A lone tryptophan sits in a strand of our target, the inhibitor I9 domain of the subtilisin-like protease CPC735_047380 from Coccidioides posadasii. Let's see how variants of an 88-residue minibinder fare against the surface around it.

Here is the target: SYVVVMNDGLSGLDFESHVKSMAKVQKANALKRDFDNTADGVKFKYNINGWQAYSGKFDNKTIQSILDDPRVNYIEPQRTFR

And here is the starting binder: GKRLINLTALLEPNPGTDTATLRFLIEERKEDDPEPEYVFWRITVPLDLETAEQIVREFFESYGATVTISRAEDKNPLFTASVDVDDD

Modelled complex:
Amino acid sequence: SYVVVMNDGLSGLDFESHVKSMAKVQKANALKRDFDNTADGVKFKYNINGWQAYSGKFDNKTIQSILDDPRVNYIEPQRTFR
Amino acid sequence: GKRLINLTALLEPNPGTDTATLRFLIEERKEDDPEPEYVFWRITVPLDLETAEQIVREFFESYGATVTISRAEDKNPLFTASVDVDDD
């Protein structure tokens, strides 16, 4: 799982457009692996006093697409230890 | 499924900036696995306590958790948050 943090100053429309695009990319990638998978990956969206971010489960191909978008500031992966 | 054992959040200011670092530590156990897993998240958020608290509440809701947030008097860390686990 990941949290994707957007650059400062994005309009709400730019934010929503990016999230929708990445959800479509993730859904397409998931269908290729498992034809019953319709999950778009996005879990929560945040737009709190100008802080814009979203969380979700994204595969590596989708993460690469997210990183290619210049409107993205950074991505924070979940880290798991045993 | 997984069981939530503990969930802790800390908010620490980033010196010289108008941001803070929000750190989550999540302790979970998979059903039928005797070893716990530790999950760590780190995100940069605005240095605004109300905003940071809302981010924590929404994040904890994804784990089905009710959060208790305690602000530090000395502003170091700015606050801590913990969860009362109700796992059954």

Every structure and outcome you'll meet is a computed prediction, plausible but untested by experiment. Substitutions are always in the binder, and each variant is built on and compared with the best design so far, which I'll call the reference.

## Variant 1: F40Y

We begin with F40Y, in the binder's third strand. The starting design has no reliable placement on the target, so I can't tell you what F40 touches. The change seems to help predicted binding, and this becomes our reference. Y40 lies against target R79, and their backbones share a hydrogen bond. That bond doesn't involve the new hydroxyl, so the benefit may be indirect.

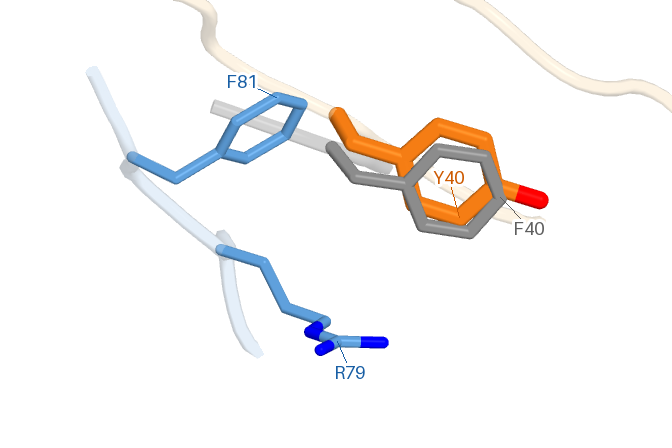
F40Y, with the old side chain in gray, the new one in orange, and target R79 and F81 in blue. Here and below, any dashes link polar atoms that lie close in one sampled model; the discussion ignores those that don't recur across predictions.

## Variant 2: F59M

In the binder's first helix, F59 only grazes target Y46. Engineered into the reference, F59M preserves predicted binding, and we leave it aside. The flexible methionine settles against target Y46, but binder W41 loses target P77, so perhaps gains and losses cancel.

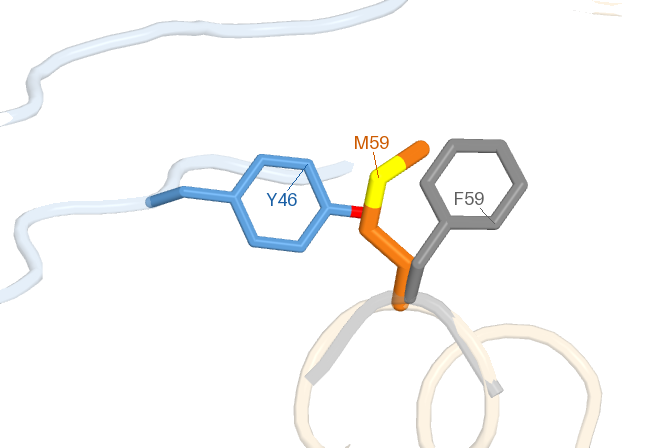
F59M beside target Y46.

## Variant 3: V39T

Back in the third strand, V39 rests on target Q78. We're evaluating V39T, and the result is modelled to bind about as tightly as the reference, which stays. Threonine keeps valine's branched shape and its contact, and adds a hydrogen bond to target T80. Lost packing at binder Y38, Y40 and W41 may offset that.

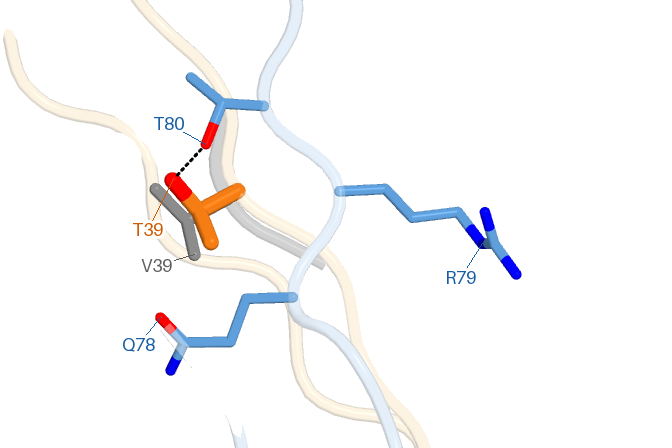
V39T with target Q78, R79 and T80.

## Variant 4: S62P

S62P replaces a helix serine that touches target F44 and hydrogen-bonds to target Y46. This change seems to hurt in the prediction. The binder can no longer be placed reliably, plausibly because proline both removes the hydroxyl and disturbs the helix.

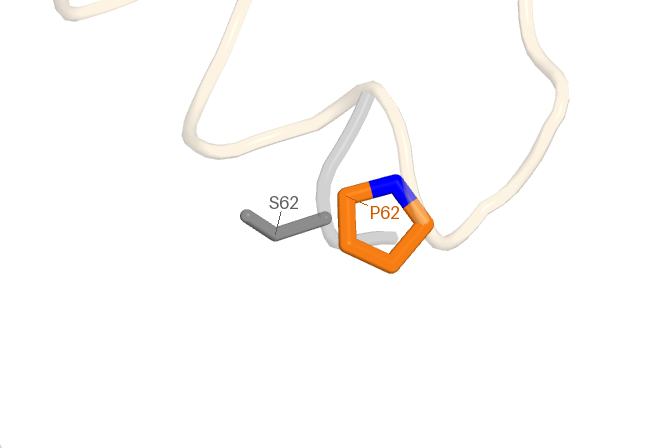
S62P, with the old binder overlaid on the new pose and no target residue near enough to draw.

## Variant 5: E35Y, V39L, P46L, E58Y

Now several at once. Binder E35 forms a salt bridge with target R82, while V39 touches target Q78, P46 target W51, and E58 target Y46 and I48. Built into the reference, E35Y, V39L, P46L and E58Y greatly loosen predicted binding. We have no trustworthy contacts to inspect, and can't blame any one substitution.

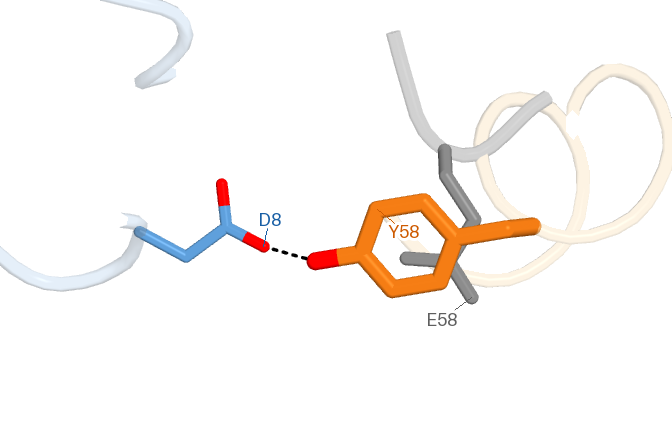
E58Y and target D8, with the old binder overlaid on the new pose.

## Variant 6: E35W

What about changing only that loop glutamate, the partner of target R82? Here it is E35W under evaluation, and expected binding is about level with the reference, which we keep. The salt bridge gives way to a backbone hydrogen bond with the same arginine, suggesting that this charge pair is dispensable.

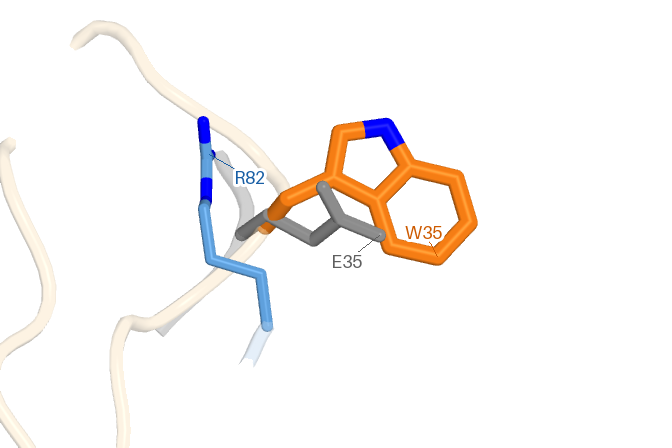
E35W beside target R82.

## Variant 7: V45I

Now we reach that tryptophan, target W51. V45 leans on it from the binder's third strand, and V45I adds a single carbon. The change appears to harm predicted binding. No dependable arrangement emerges, so I can only suggest that space beside the ring is tight.

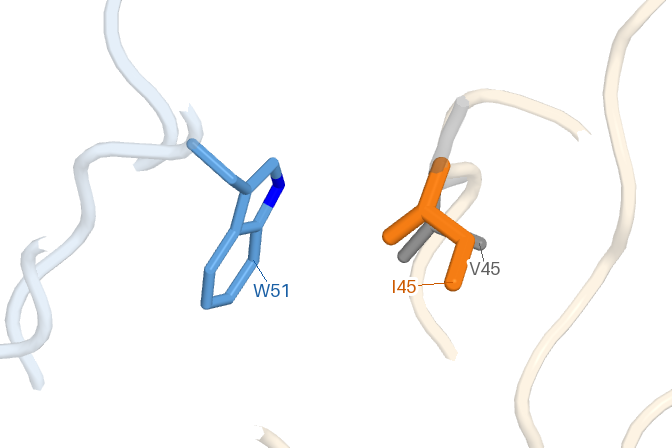
V45I beside target W51.

## Variant 8: T51I

The binder's own residue 51, a helix threonine, touches target I48 and hydrogen-bonds to target N49. Introduced into the reference, T51I loosens computed binding. The binder's placement becomes uncertain. Isoleucine has no hydroxyl to offer the asparagine, which may be why.

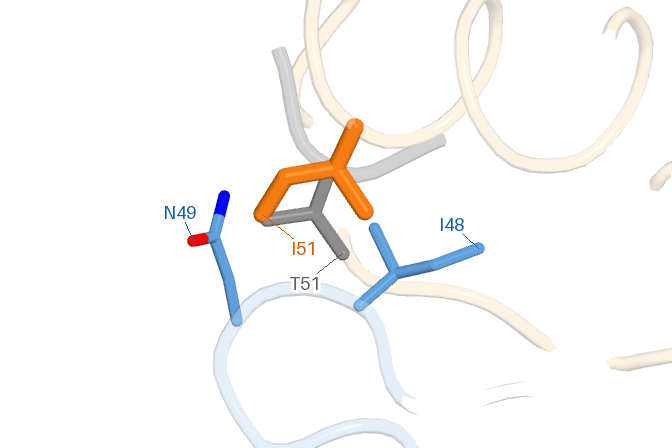
T51I with target I48 and N49.

## Variant 9: P46S

P46, in the third strand, also lies against target W51. This time we test P46S, and get a binder predicted to be looser than the reference. Its contacts can't be trusted, but a small polar serine is probably a poor replacement for a proline ring against an aromatic surface.

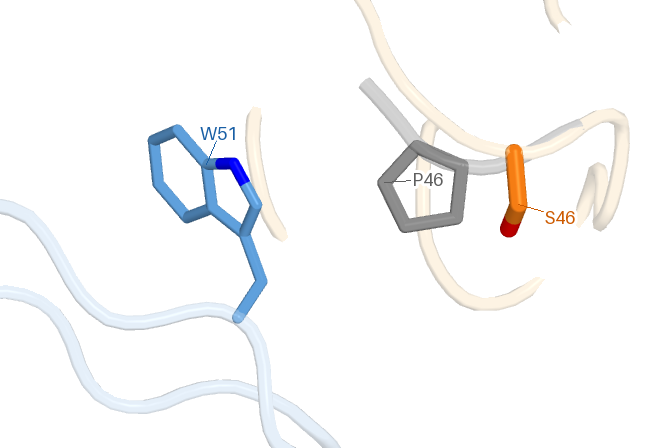
P46S beside target W51.

## Variant 10: W41H

The binder has its own tryptophan in that strand, W41, spread across target S1, Y2, V3, P77 and Q78. The W41H change seems to hurt badly in the model. No convincing complex remains, presumably because the smaller, more polar histidine can't cover that patch.

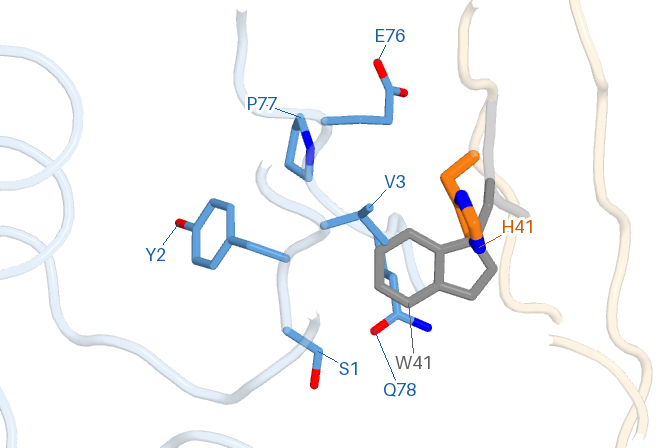
W41H with target S1, Y2, V3, E76, P77 and Q78.

## Variant 11: V39T, T51I, S62P, E73D

Here V39T, T51I and S62P return, at positions touching target Q78, I48 and N49, and F44 and Y46, respectively. With them comes E73D, in a loop without lasting target contact. Together they loosen predicted binding, leaving the placement unresolved. T51I and S62P are natural suspects, since each hurts alone.

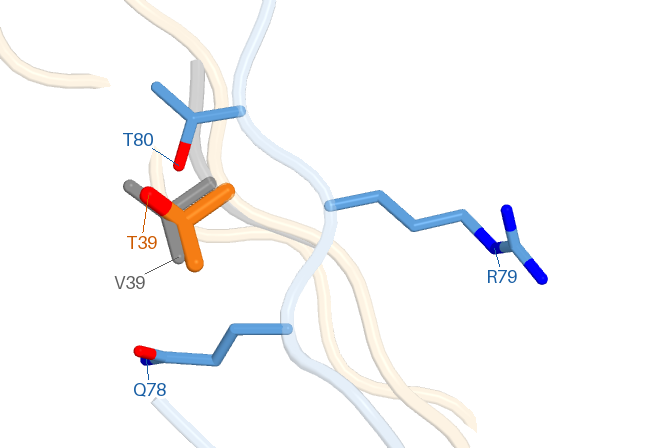
V39T, one of this variant's substitutions, with target Q78, R79 and T80.

## Variant 12: L78V

L78, in the binder's fifth strand, has no consistent contact with the target. With L78V, the binder is computed to hold about as tightly as the reference, so we keep leucine. Valine makes no regular contact either, which fits the outcome.

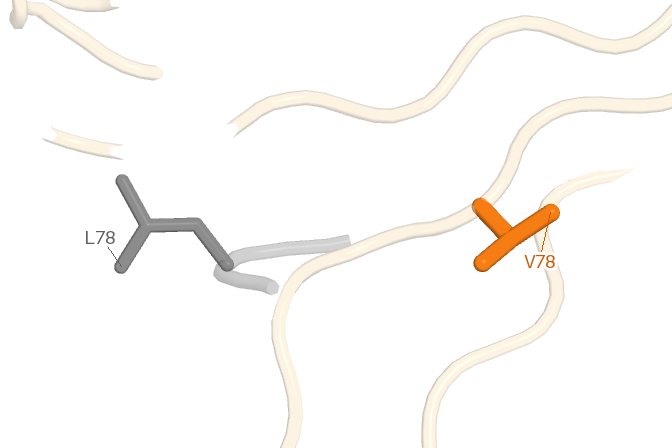
L78V, with the old binder overlaid on the new pose and no target residue in drawing range.

## Variant 13: S62V

Return to binder S62, with its contact to target F44 and hydrogen bond to target Y46. The S62V change seems to weaken modelled binding. Valine still touches the phenylalanine, but the hydrogen bond is gone. Both valine and proline lack the hydroxyl, so that group probably matters.

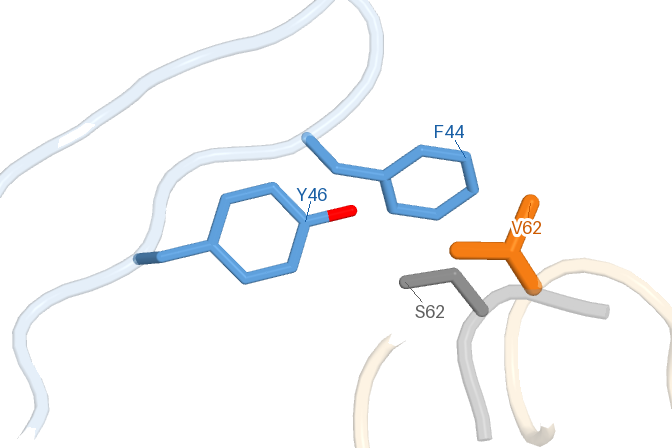
S62V with target F44 and Y46.

## Variant 14: L4F, V39T, F59M, V67P

V39 rests on target Q78 and F59 brushes target Y46, while L4, in the first strand, and V67, in a loop, make no lasting contact. Engineered in together, L4F, V39T, F59M and V67P slightly tighten predicted binding, and all are carried forward. T39 keeps target Q78, M59 nestles against target Y46 and W51, and F4 and P67 stay off the interface. V39T and F59M are each neutral alone, so we can't assign the credit.

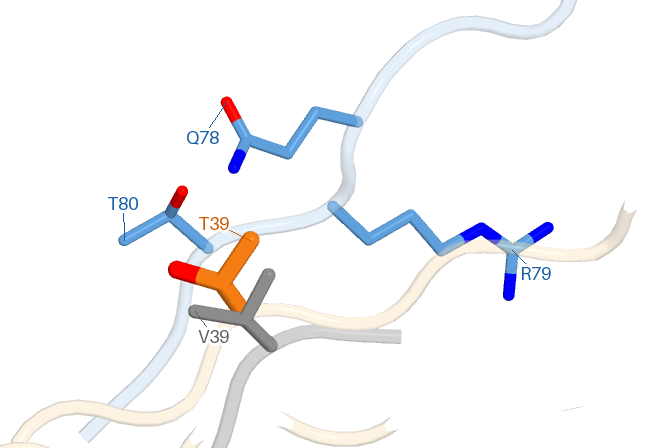
V39T from this combination, with target Q78, R79 and T80.

## Variant 15: E58A

On the binder's first helix, E58 lies against target Y46 and I48. It is E58A we're evaluating, and the result is predicted to bind far more tightly, making it the new reference. Alanine still touches target Y46, while binder T39 gains a hydrogen bond to target T80 and binder I43 meets target E76. My reading is that a charge is costly on this hydrophobic patch, and that small, helix-favoring alanine lets the surfaces settle.

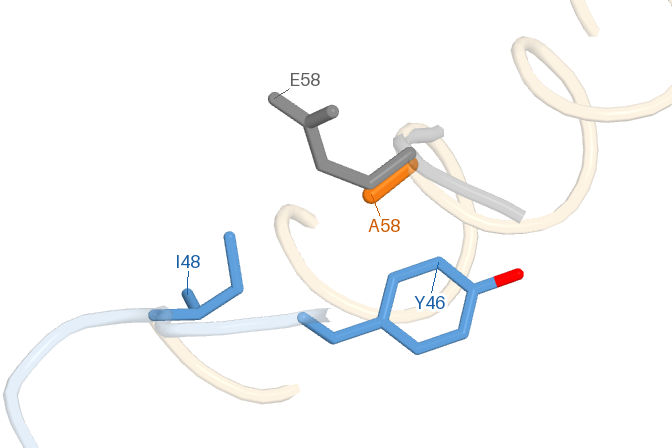
E58A with target Y46 and I48.

## Variant 16: W41Y

In this reference, binder W41 covers target V3 and Q78, and W41Y keeps the position aromatic. The change seems to hurt predicted binding. Tyrosine touches the same residues, so the contacts don't explain the loss. As with histidine, a smaller ring may simply bury less surface.

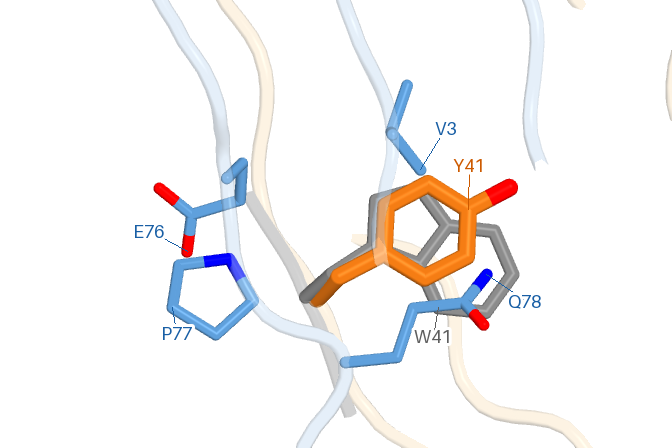
W41Y with target V3, E76, P77 and Q78.

## Variant 17: D84V

D84 sits in the binder's fifth strand with no persistent target contact. Placed in the reference, D84V tightens computed binding slightly, and we carry it forward. Valine doesn't engage the target either. It generally suits strands better than aspartate, so it may steady the fold.

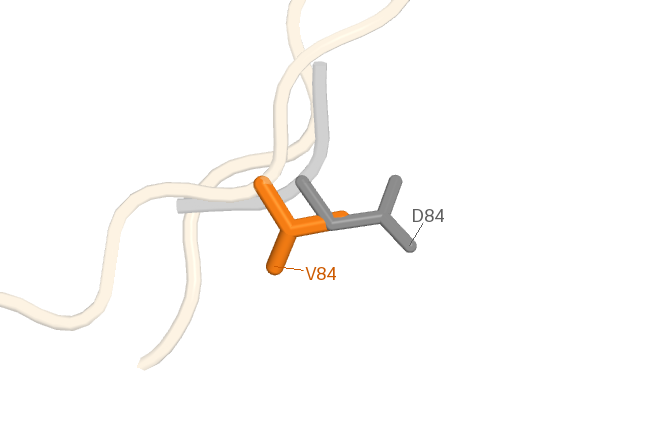
D84V, with no target residue close enough to show.

## Variant 18: T51I

Binder T51 still hydrogen-bonds to target N49. We evaluate T51I in this newer background, and the binder is predicted to be far looser than the reference. Isoleucine touches the asparagine but cannot hydrogen-bond to it, supporting the idea that this position needs its hydroxyl.

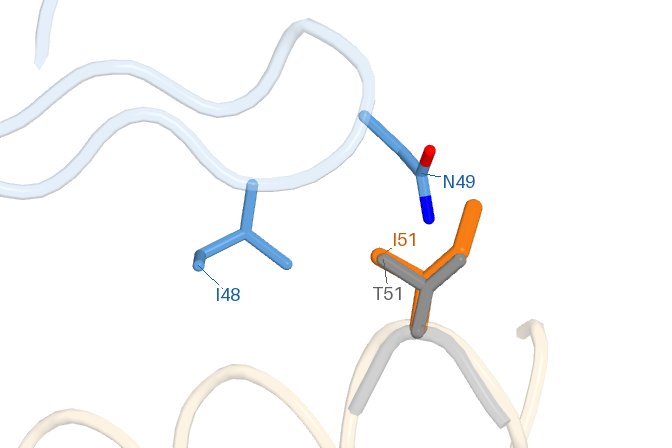
T51I in the newer background, with target I48 and N49.

## What the predictions favor

The best design is variant 17, which carries L4F, V39T, F40Y, E58A, F59M, V67P and D84V. Its interface is confidently modelled, and it is predicted to bind far better than the start.

Here is its sequence: GKRFINLTALLEPNPGTDTATLRFLIEERKEDDPEPEYTYWRITVPLDLETAEQIVRAMFESYGATPTISRAEDKNPLFTASVVVDDD

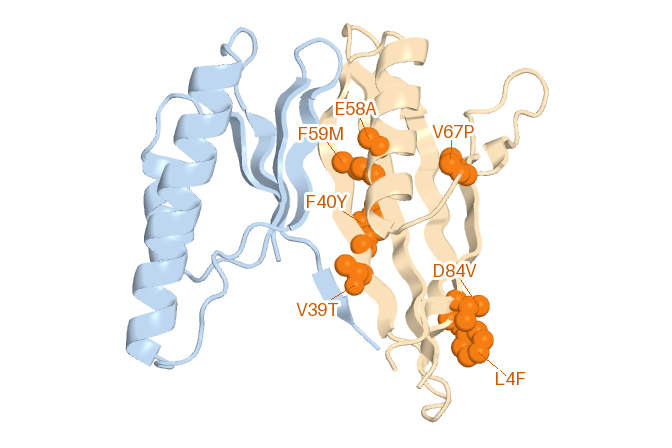
The final complex, with the target in pale blue, the binder in pale orange, and side chains that differ from the start as orange spheres.

So what does this target want? The predictions favor a binder strand that makes backbone hydrogen bonds along target Y74, E76, R79 and F81. On that strand, they prefer tyrosine to phenylalanine at 40, a full-sized tryptophan at 41 over target V3 and Q78, and valine at 45 and proline at 46 against target W51.

They also favor a helix covering target F44, Y46 and I48, with a small, uncharged alanine at 58. Hydroxyls flank that alanine on either side: binder T51 for target N49, and binder S62 for target Y46.

Binder positions 35, 39 and 59 allow some latitude. What the predictions advise against is shrinking the ring at 41, enlarging 45, trading the proline at 46 for serine, or giving up either of those helix hydroxyls.